# Mutating a nanobody against a Caenorhabditis DUF38 protein

The target is a DUF38 domain-containing protein from Caenorhabditis, possibly just one domain of it. Every structure and binding outcome here comes from computation, not experiment.

Target sequence: MHLSTVFLVFLPTVAFSYSTTFDIQHTKEAYNLMILLKDSIDLDQIDALDAFVDPKFTWDDCKEIMGYAEYVRMLKIYSSAKAMNTNWSLEDSGTHMKENVLYFTIRHNYRKLAYYPDLHFEAKPLGKNGAYILTRGKSDRCGKLEEN

Starting nanobody: QVQLQESGGGLVQAGGSLRLSCAASGRTFSLQIMGWFRQAPGKEREFVATIYLNYGVTYYTDSVKGRFTISRDNAKNTVYLQMNSLKPDDTAVYYCAADNEIPMYRYFEEVYDYWGQGTQVTVSS

Co-folded model of the target and the binder:
């Protein structure tokens, strides 16, 4: 039986990547923020954003930049009309920490006949409990958020 | 590894109030979410309210929004459900639920690992 040999390939272990391990650990926090945003929209409880979105938050939809109050007003309109597609997943390869800023990307599932752009977010740590606060968001129509 | 114990149920007249408590014990440090479900006779268990423990963010089903408040004792592993303006339709067994992970669909009972035994709430007209 010529298939009885199992080869254990000893790949050299790259001694780190702290960035790779760190990004995996922070993927859960990005996922939690995605679910908080999804739940706020799905249940039409947009005022819940006060707990995880910075008052100086900006949203860039490529035509204009909205502040927090305008972003909340937009979400209230779409949420109450049930016109927001929140069938989302986290794009794992885009999740990373740089200079104490968590970057992540939300992707729409099941994009049959319509293009739904990726949503790019920045967040910063809020405390020791693994909580983060959203500081900036951008629609993919403008490309990804620039890193400093 | 987590045990949940509800208390505070009982009989109350319509328009009245009750406060339910859910005490968590065991390995509670890793809990991410706690909440309440209810089951009326002959019906499936339905989502009522949740609290996301690391954020303190709360969510409610439409039928209880503005009447019920879920809260947490910061010093203890206890969550409360303050139920005001109670209606006969609120009559159910109320269950506490918890999980170590935030589920994608919080309203599905199947995604919660930990459950209490339930406490009866009866609202008379």
């Amino acid at each position: 039986m010529h298939l009885s040999t199992v080869f254990l390939v000893f790949l050299p272990t790259v001694a780190f990547s702290y960035s790779t391990t760190f990004d995996i650990q922070h993927t859960k926090e990005a996922y939690n923020l995605m679910i908080l945003l999804k739940d706020s929209i799905d249940l039409d409880q947009i005022d819940a954003l006060d707990a995880f979105v910075d008052p100086k938050f900006t949203w860039d939809d490529c035509k204009e930049i909205m502040g927090y109050a305008e972003y909340v007003r937009m979400l209230k309109i779409y949420s109450s009309a049930k016109a927001m597609n929140t069938n989302w997943s986290l794009e794992d390869s885009g999740t990373h920490m740089k200079e104490n800023v968590l970057y992540f990307t939300i992707r729409h599932n099941y994009r049959k006949l319509a293009y739904y752009p990726d949503l790019h977010f920045e967040a910063k740590p809020l405390g020791k409990n693994g909580a983060y606060i959203l500081t900036r968001g951008k629609s993919d129509r403008c490309g990804k958020l620039e890193e400093n | 590894q987590v045990q949940l114990q509800e208390s505070g149920g009982g009989l109350v007249q319509a328009g009245g109030s009750l406060r339910l408590s859910c005490a968590a014990s065991g390995r509670t440090f890793s809990l991410q979410i706690m909440g309440w479900f209810r089951q009326a006779p002959g019906k499936e268990r339905e989502f009522v309210a949740t609290i996301y423990l690391n954020y303190g963010v709360t969510y409610y089903t439409d039928s209880v929004k503005g009447r019920f408040t879920i809260s947490r004792d910061n010093a203890k592993n206890t969550v409360y459900l303050q139920m005001n303006s109670l209606k006969p339709d609120d009559t159910a067994v109320y269950y506490c639920a918890a999980d170590n992970e935030i589920p994608m669909y919080r309203y599905f009972e199947e995604v919660y690992d930990y459950w209490g035994q339930g406490t009866q709430v009866t609202v008379s007209s």

Numbering runs sequentially along each chain, with no antibody scheme.

The nanobody sits against a largely helical face. In CDR2, Tyr52, Tyr55, Val57 and Tyr59 surround target Leu36, while Asn54 hydrogen-bonds to the backbone of target Asn129. In CDR3, Ile102, Met104 and Arg106 follow the target from Tyr31 to Leu43. Framework Tyr60 and Lys65 meet target Gln45. Each mutant is compared with the incumbent, the best design so far.

## 1. Tyr59Glu/Ile102Leu

Tyr59 lies against target Leu36, Asp39, Ser40, Leu43, Gln45 and Ala48, hydrogen-bonding to Ser40 and the Leu36 backbone. Ile102 touches target Asn32 and Ile35. The mutant ranks far lower and has no reliable pose. Replacing a ring with a carboxylate near target Asp39 could be costly, though the leucine may contribute.

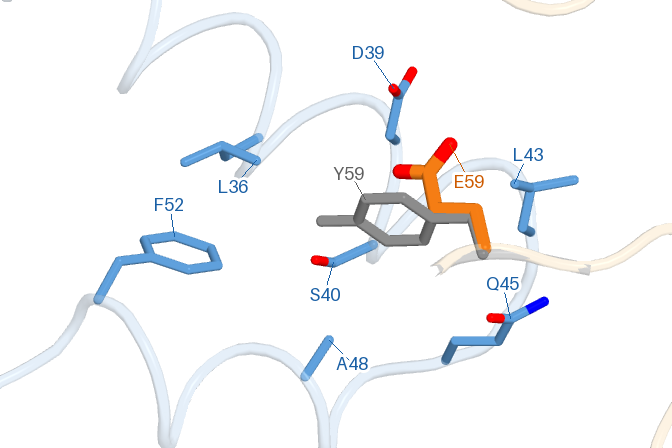
Tyr59Glu overlaid on the incumbent's pose near target Leu36, Asp39 and Ser40, with the old side chain gray, the new one orange and target residues blue. Each close-up shows one of several predicted models, with close polar atoms joined by dashes; the text goes by what most predictions agree on, which may be fewer bonds.

## 2. Tyr52Trp

Tyr52 rests on target Leu36 and hydrogen-bonds to Asp39. The predicted effect is strongly negative. Tryptophan keeps Leu36 and reaches target Asn32 and Ile35, but loses the hydrogen bond. Binder Ile102 and Met104 each give up one of those new partners, suggesting that the larger ring crowds CDR3.

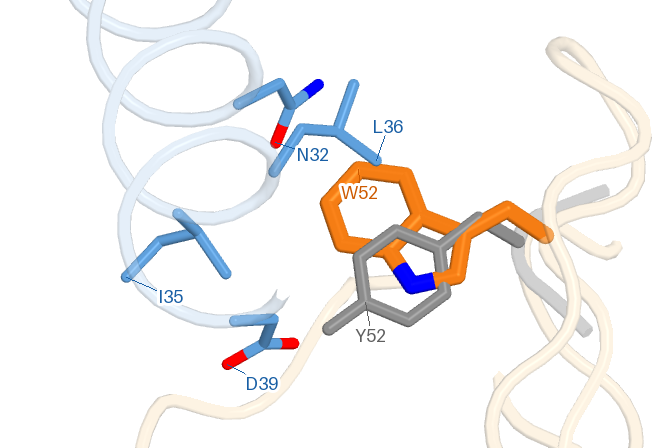
Tyr52Trp with target Asn32, Ile35, Leu36 and Asp39.

## 3. Val57Met/Tyr59His

Val57 touches target Leu36, and Tyr59 spans the patch from Leu36 to Ala48. This pair is predicted to be very damaging, and the binder cannot be placed with confidence. Histidine probably falls short of tyrosine's hydrogen-bonding partners, but its effect is inseparable from the methionine's.

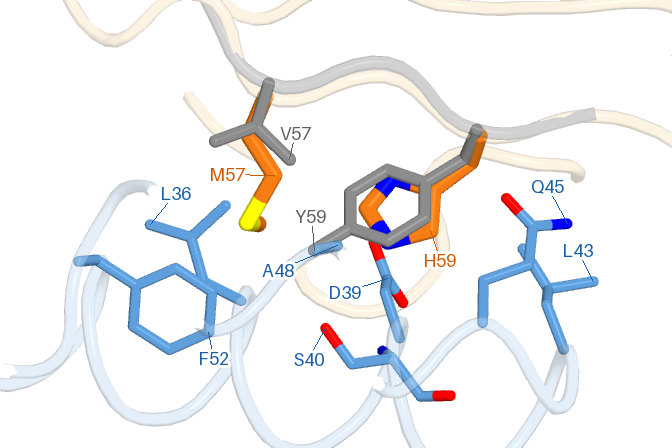
Val57Met/Tyr59His overlaid on the incumbent's pose near target Leu36, Ser40 and Phe52.

## 4. Tyr55Ala/Pro103Phe

Tyr55 nestles among target Leu33, Leu36, Phe52 and Ala131 and hydrogen-bonds to the Tyr132 backbone. Pro103 only grazes target Tyr31 and Ile35. The mutant falls far below the incumbent, without a dependable pose. Alanine would leave a hydrophobic pocket empty, and removing proline might also reshape CDR3.

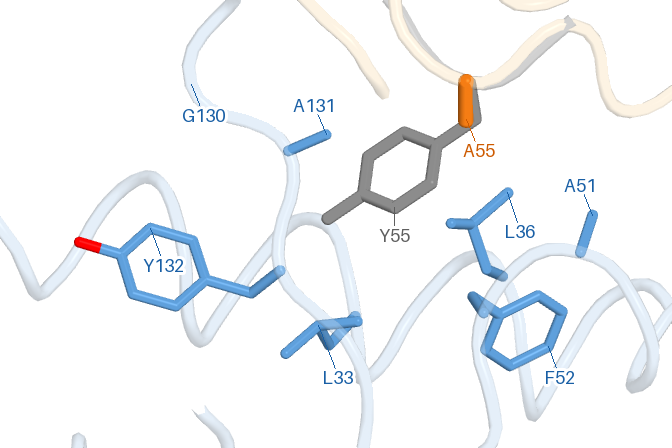
Tyr55Ala overlaid on the incumbent's pose near target Leu33, Leu36, Phe52 and Tyr132.

## 5. Val57Ile/Arg106Tyr

Val57 contacts target Leu36, while Arg106 forms a salt bridge with target Asp39 and leans on Leu43. Together the mutations have a large negative predicted effect, and no convincing pose emerges. Added branched or aromatic bulk may fit poorly at either site.

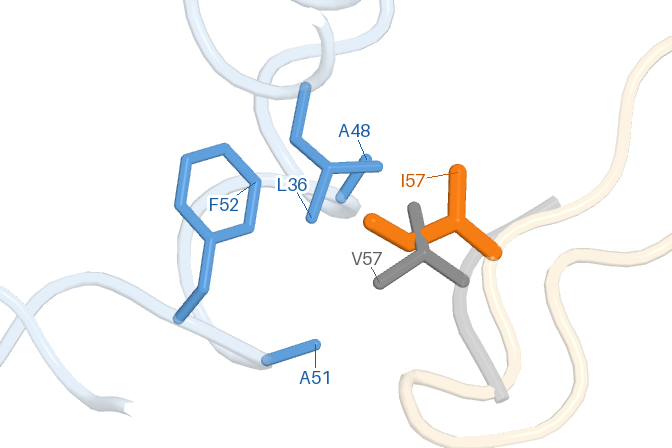
Val57Ile with target Leu36, Ala48, Ala51 and Phe52.

## 6. Tyr52Phe

This removes just the hydroxyl from the ring that contacts target Leu36 and Asp39. The mutant ranks much lower. Phenylalanine keeps Leu36 but cannot hydrogen-bond to Asp39, and binder Met104 and Arg106 slip off target Lys38 and Leu43, respectively. Tryptophan lost the same bond, so the hydroxyl appears important.

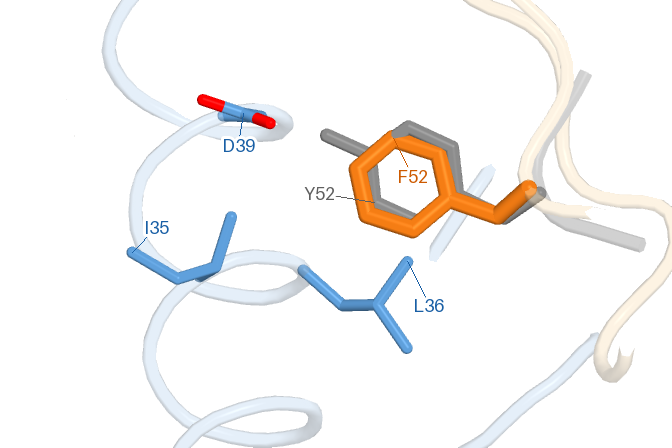
Tyr52Phe with target Ile35, Leu36 and Asp39.

## 7. Tyr59Thr

Here Tyr59, with its bonds to target Ser40 and the Leu36 backbone, changes alone. Threonine is predicted to be severely damaging and yields no trustworthy pose. It retains a hydroxyl, but presumably lacks the reach and flat surface to cover this patch.

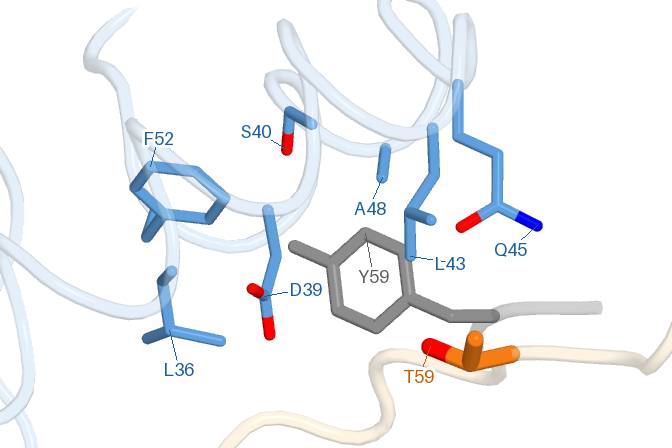
Tyr59Thr with target Leu36, Ser40, Leu43, Gln45 and Ala48.

## 8. Val57Arg

Val57 offers a small nonpolar contact to target Leu36. With arginine, the design ranks far lower and its placement is uncertain. A long, charged side chain probably suits this hydrophobic spot poorly.

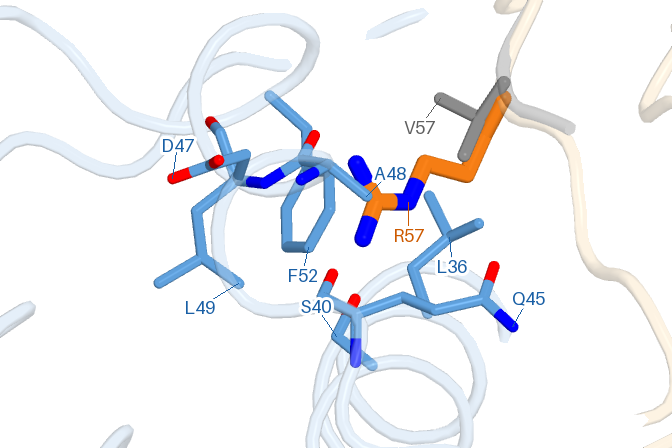
Val57Arg overlaid on the incumbent's pose near target Leu36, Asp47, Ala48 and Phe52.

## 9. Tyr52Trp/Tyr59Asn

Both tyrosines contact target Leu36 and Asp39. The predicted effect of replacing them is sharply negative, with no reliable pose. Tryptophan was already costly alone, so this says little about asparagine except that it offers no rescue.

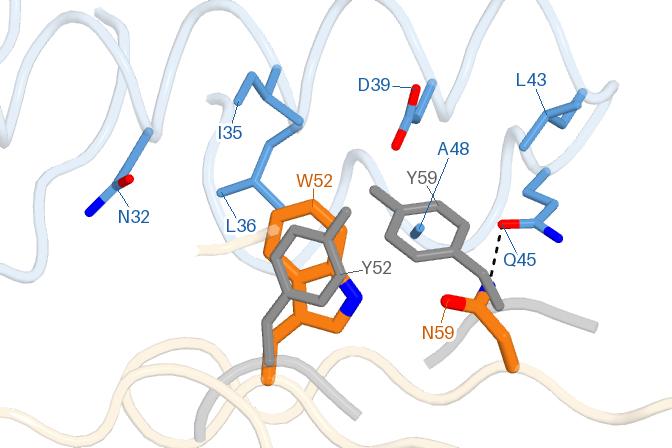
Tyr52Trp/Tyr59Asn with target Ile35, Leu36, Asp39 and Gln45.

## 10. Tyr52Arg/Tyr55Phe

Tyr52 hydrogen-bonds to target Asp39, and Tyr55 to the backbone of target Tyr132. The mutant ranks far beneath the incumbent, and the complex is not confidently modelled. Arginine could in principle pair with Asp39, but both hydroxyls and one ring are gone, and either mutation could be responsible.

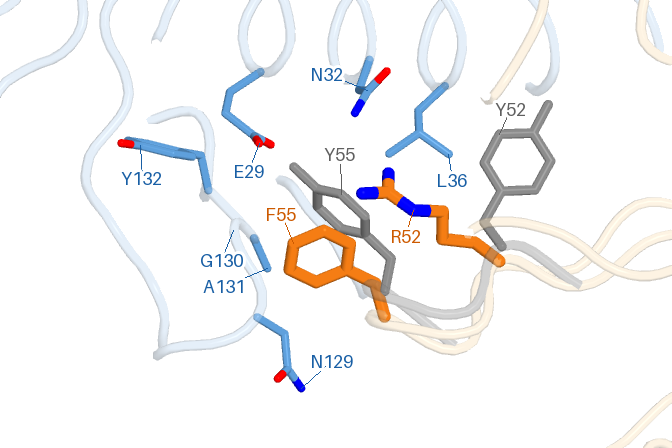
Tyr52Arg/Tyr55Phe overlaid on the incumbent's pose near target Asn32, Leu36 and Tyr132.

## 11. Tyr59Ser/Met104Ala

Tyr59 covers the patch around target Ser40, and Met104 lies across target Tyr31, Ile35 and Lys38. Shortening both is predicted to be highly damaging and leaves the pose unresolved. Judging by threonine, serine at 59 could explain this alone, so the need for methionine remains open.

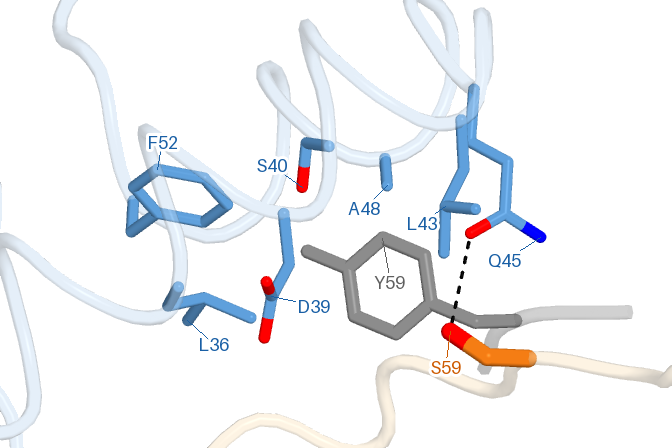
Tyr59Ser with target Leu36, Asp39, Ser40 and Leu43.

## 12. Ile102Val

Ile102 sits against target Asn32 and Ile35. Valine is predicted to be tolerated, ranking about level, and the starting design remains the incumbent. Both contacts survive, so the extra carbon seems dispensable. Binder Tyr107 also takes over target Leu43 from Arg106.

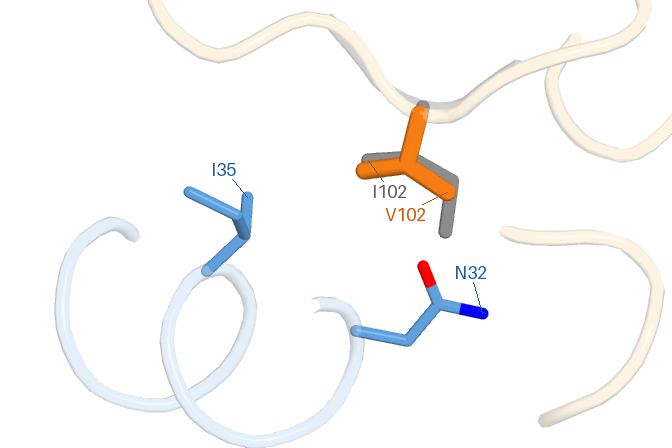
Ile102Val with target Asn32 and Ile35.

## 13. Ile102Val/Arg106Ser

The same trim beside target Asn32 and Ile35 now accompanies replacement of the arginine that pairs with target Asp39 and touches Leu43. This mutant ranks higher and becomes the incumbent, carrying both mutations forward.

Val102 keeps its contacts, and Ser106 hydrogen-bonds to Asp39. Binder Tyr105 gains target Lys38, and Tyr107 packs against and hydrogen-bonds to target Asp42, although Val57 loses target Leu36. Since valine alone was neutral, serine probably supplies the gain, perhaps by letting the neighbouring tyrosines settle onto the target.

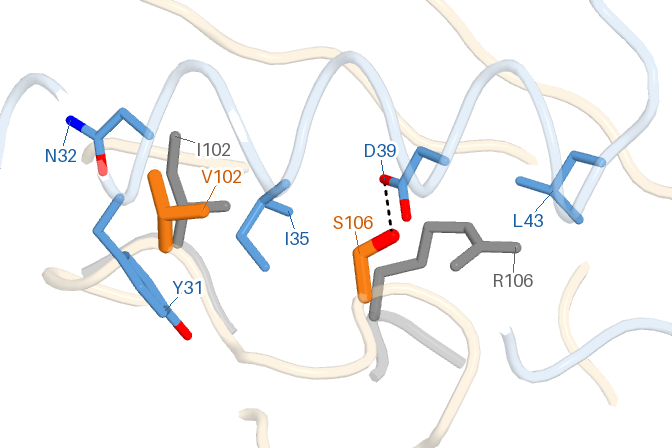
Ile102Val/Arg106Ser with target Asn32, Ile35, Asp39 and Leu43.

## 14. Gln32Glu/Phe108Arg

Neither Gln32 in CDR1 nor Phe108 in CDR3 touches the target consistently. The predicted effect is positive, and both mutations join the incumbent. Glu32 forms a salt bridge with target Lys28, binder Val57 regains target Leu36, and Arg108 makes no steady contact. The new charge pair is a plausible explanation, but neither mutation is tested alone.

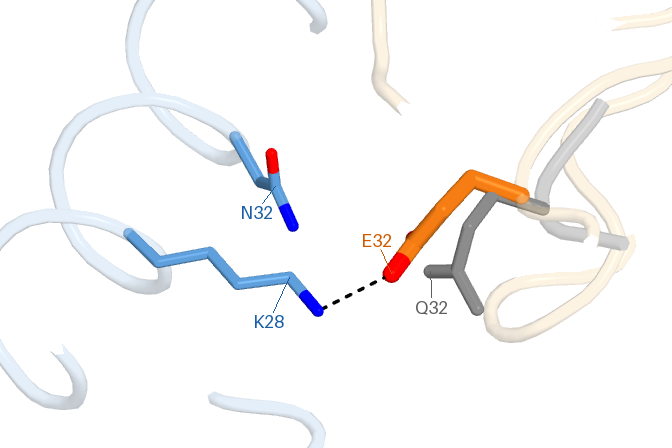
Gln32Glu with target Lys28 and Asn32.

## 15. Val111Ala

Val111, in CDR3, has no persistent contact with the target. Alanine is predicted to be advantageous and is kept. It makes no steady contact either, so the interface does not explain the gain; an effect on loop shape is only a guess.

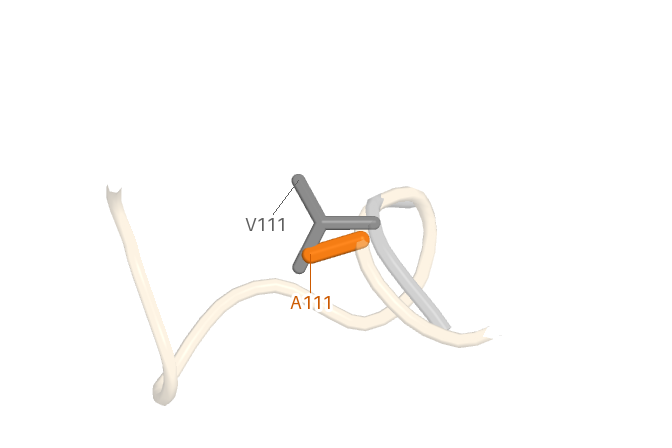
Val111Ala, with no target residue close enough to draw.

## 16. Tyr55Asp

Tyr55 fills the pocket formed by target Leu33, Leu36, Phe52 and Ala131 and bonds to the Tyr132 backbone. Aspartate ranks far lower, leaving the incumbent unchanged. It merely brushes Leu36 and Ala131, and hydrogen bonds from binder Asn54 to target Asn129 and from binder Glu32 to target Asn32 disappear. A short, charged group likely cannot replace a ring in these nonpolar surroundings.

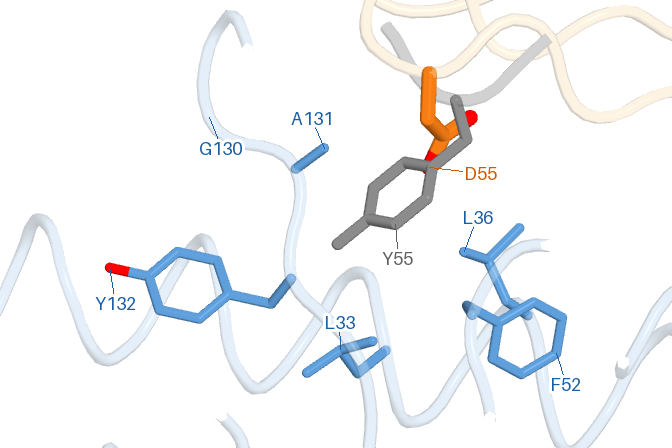
Tyr55Asp with target Leu33, Leu36, Phe52, Ala131 and Tyr132.

## The best design and what this target wants

The best design carries Gln32Glu/Ile102Val/Arg106Ser/Phe108Arg/Val111Ala. It ranks far higher than the start, with a confidently predicted interface.

Final sequence: QVQLQESGGGLVQAGGSLRLSCAASGRTFSLEIMGWFRQAPGKEREFVATIYLNYGVTYYTDSVKGRFTISRDNAKNTVYLQMNSLKPDDTAVYYCAADNEVPMYSYREEAYDYWGQGTQVTVSS

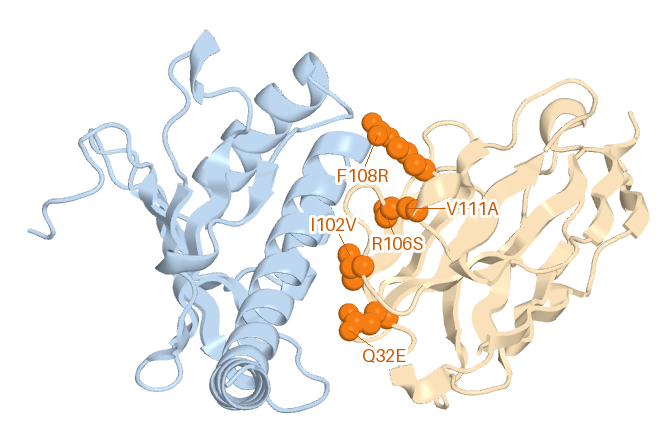
The whole final complex, with the target pale blue, the binder pale orange and side chains that differ from the start as orange spheres.

The predictions favor keeping the CDR2 cluster around target Leu36. Binder Tyr52 supplies a hydroxyl to target Asp39, Tyr55 fills the pocket by target Phe52, and Tyr59 covers the patch around target Ser40. A compact, nonpolar valine at 57 completes the group.

Around that core, they favor valine or isoleucine at binder position 102 against target Ile35, and a small hydrogen-bonding serine at 106 facing target Asp39, flanked by tyrosines that reach target Lys38 and Asp42. Binder Glu32 opposite target Lys28 is favored in company with Arg108, and Ala111 helps for reasons the contacts do not reveal.

They argue against shortening Tyr55 or Tyr59, placing charge at binder position 55 or 57, and trading Tyr52 for another aromatic that loses the bond to target Asp39.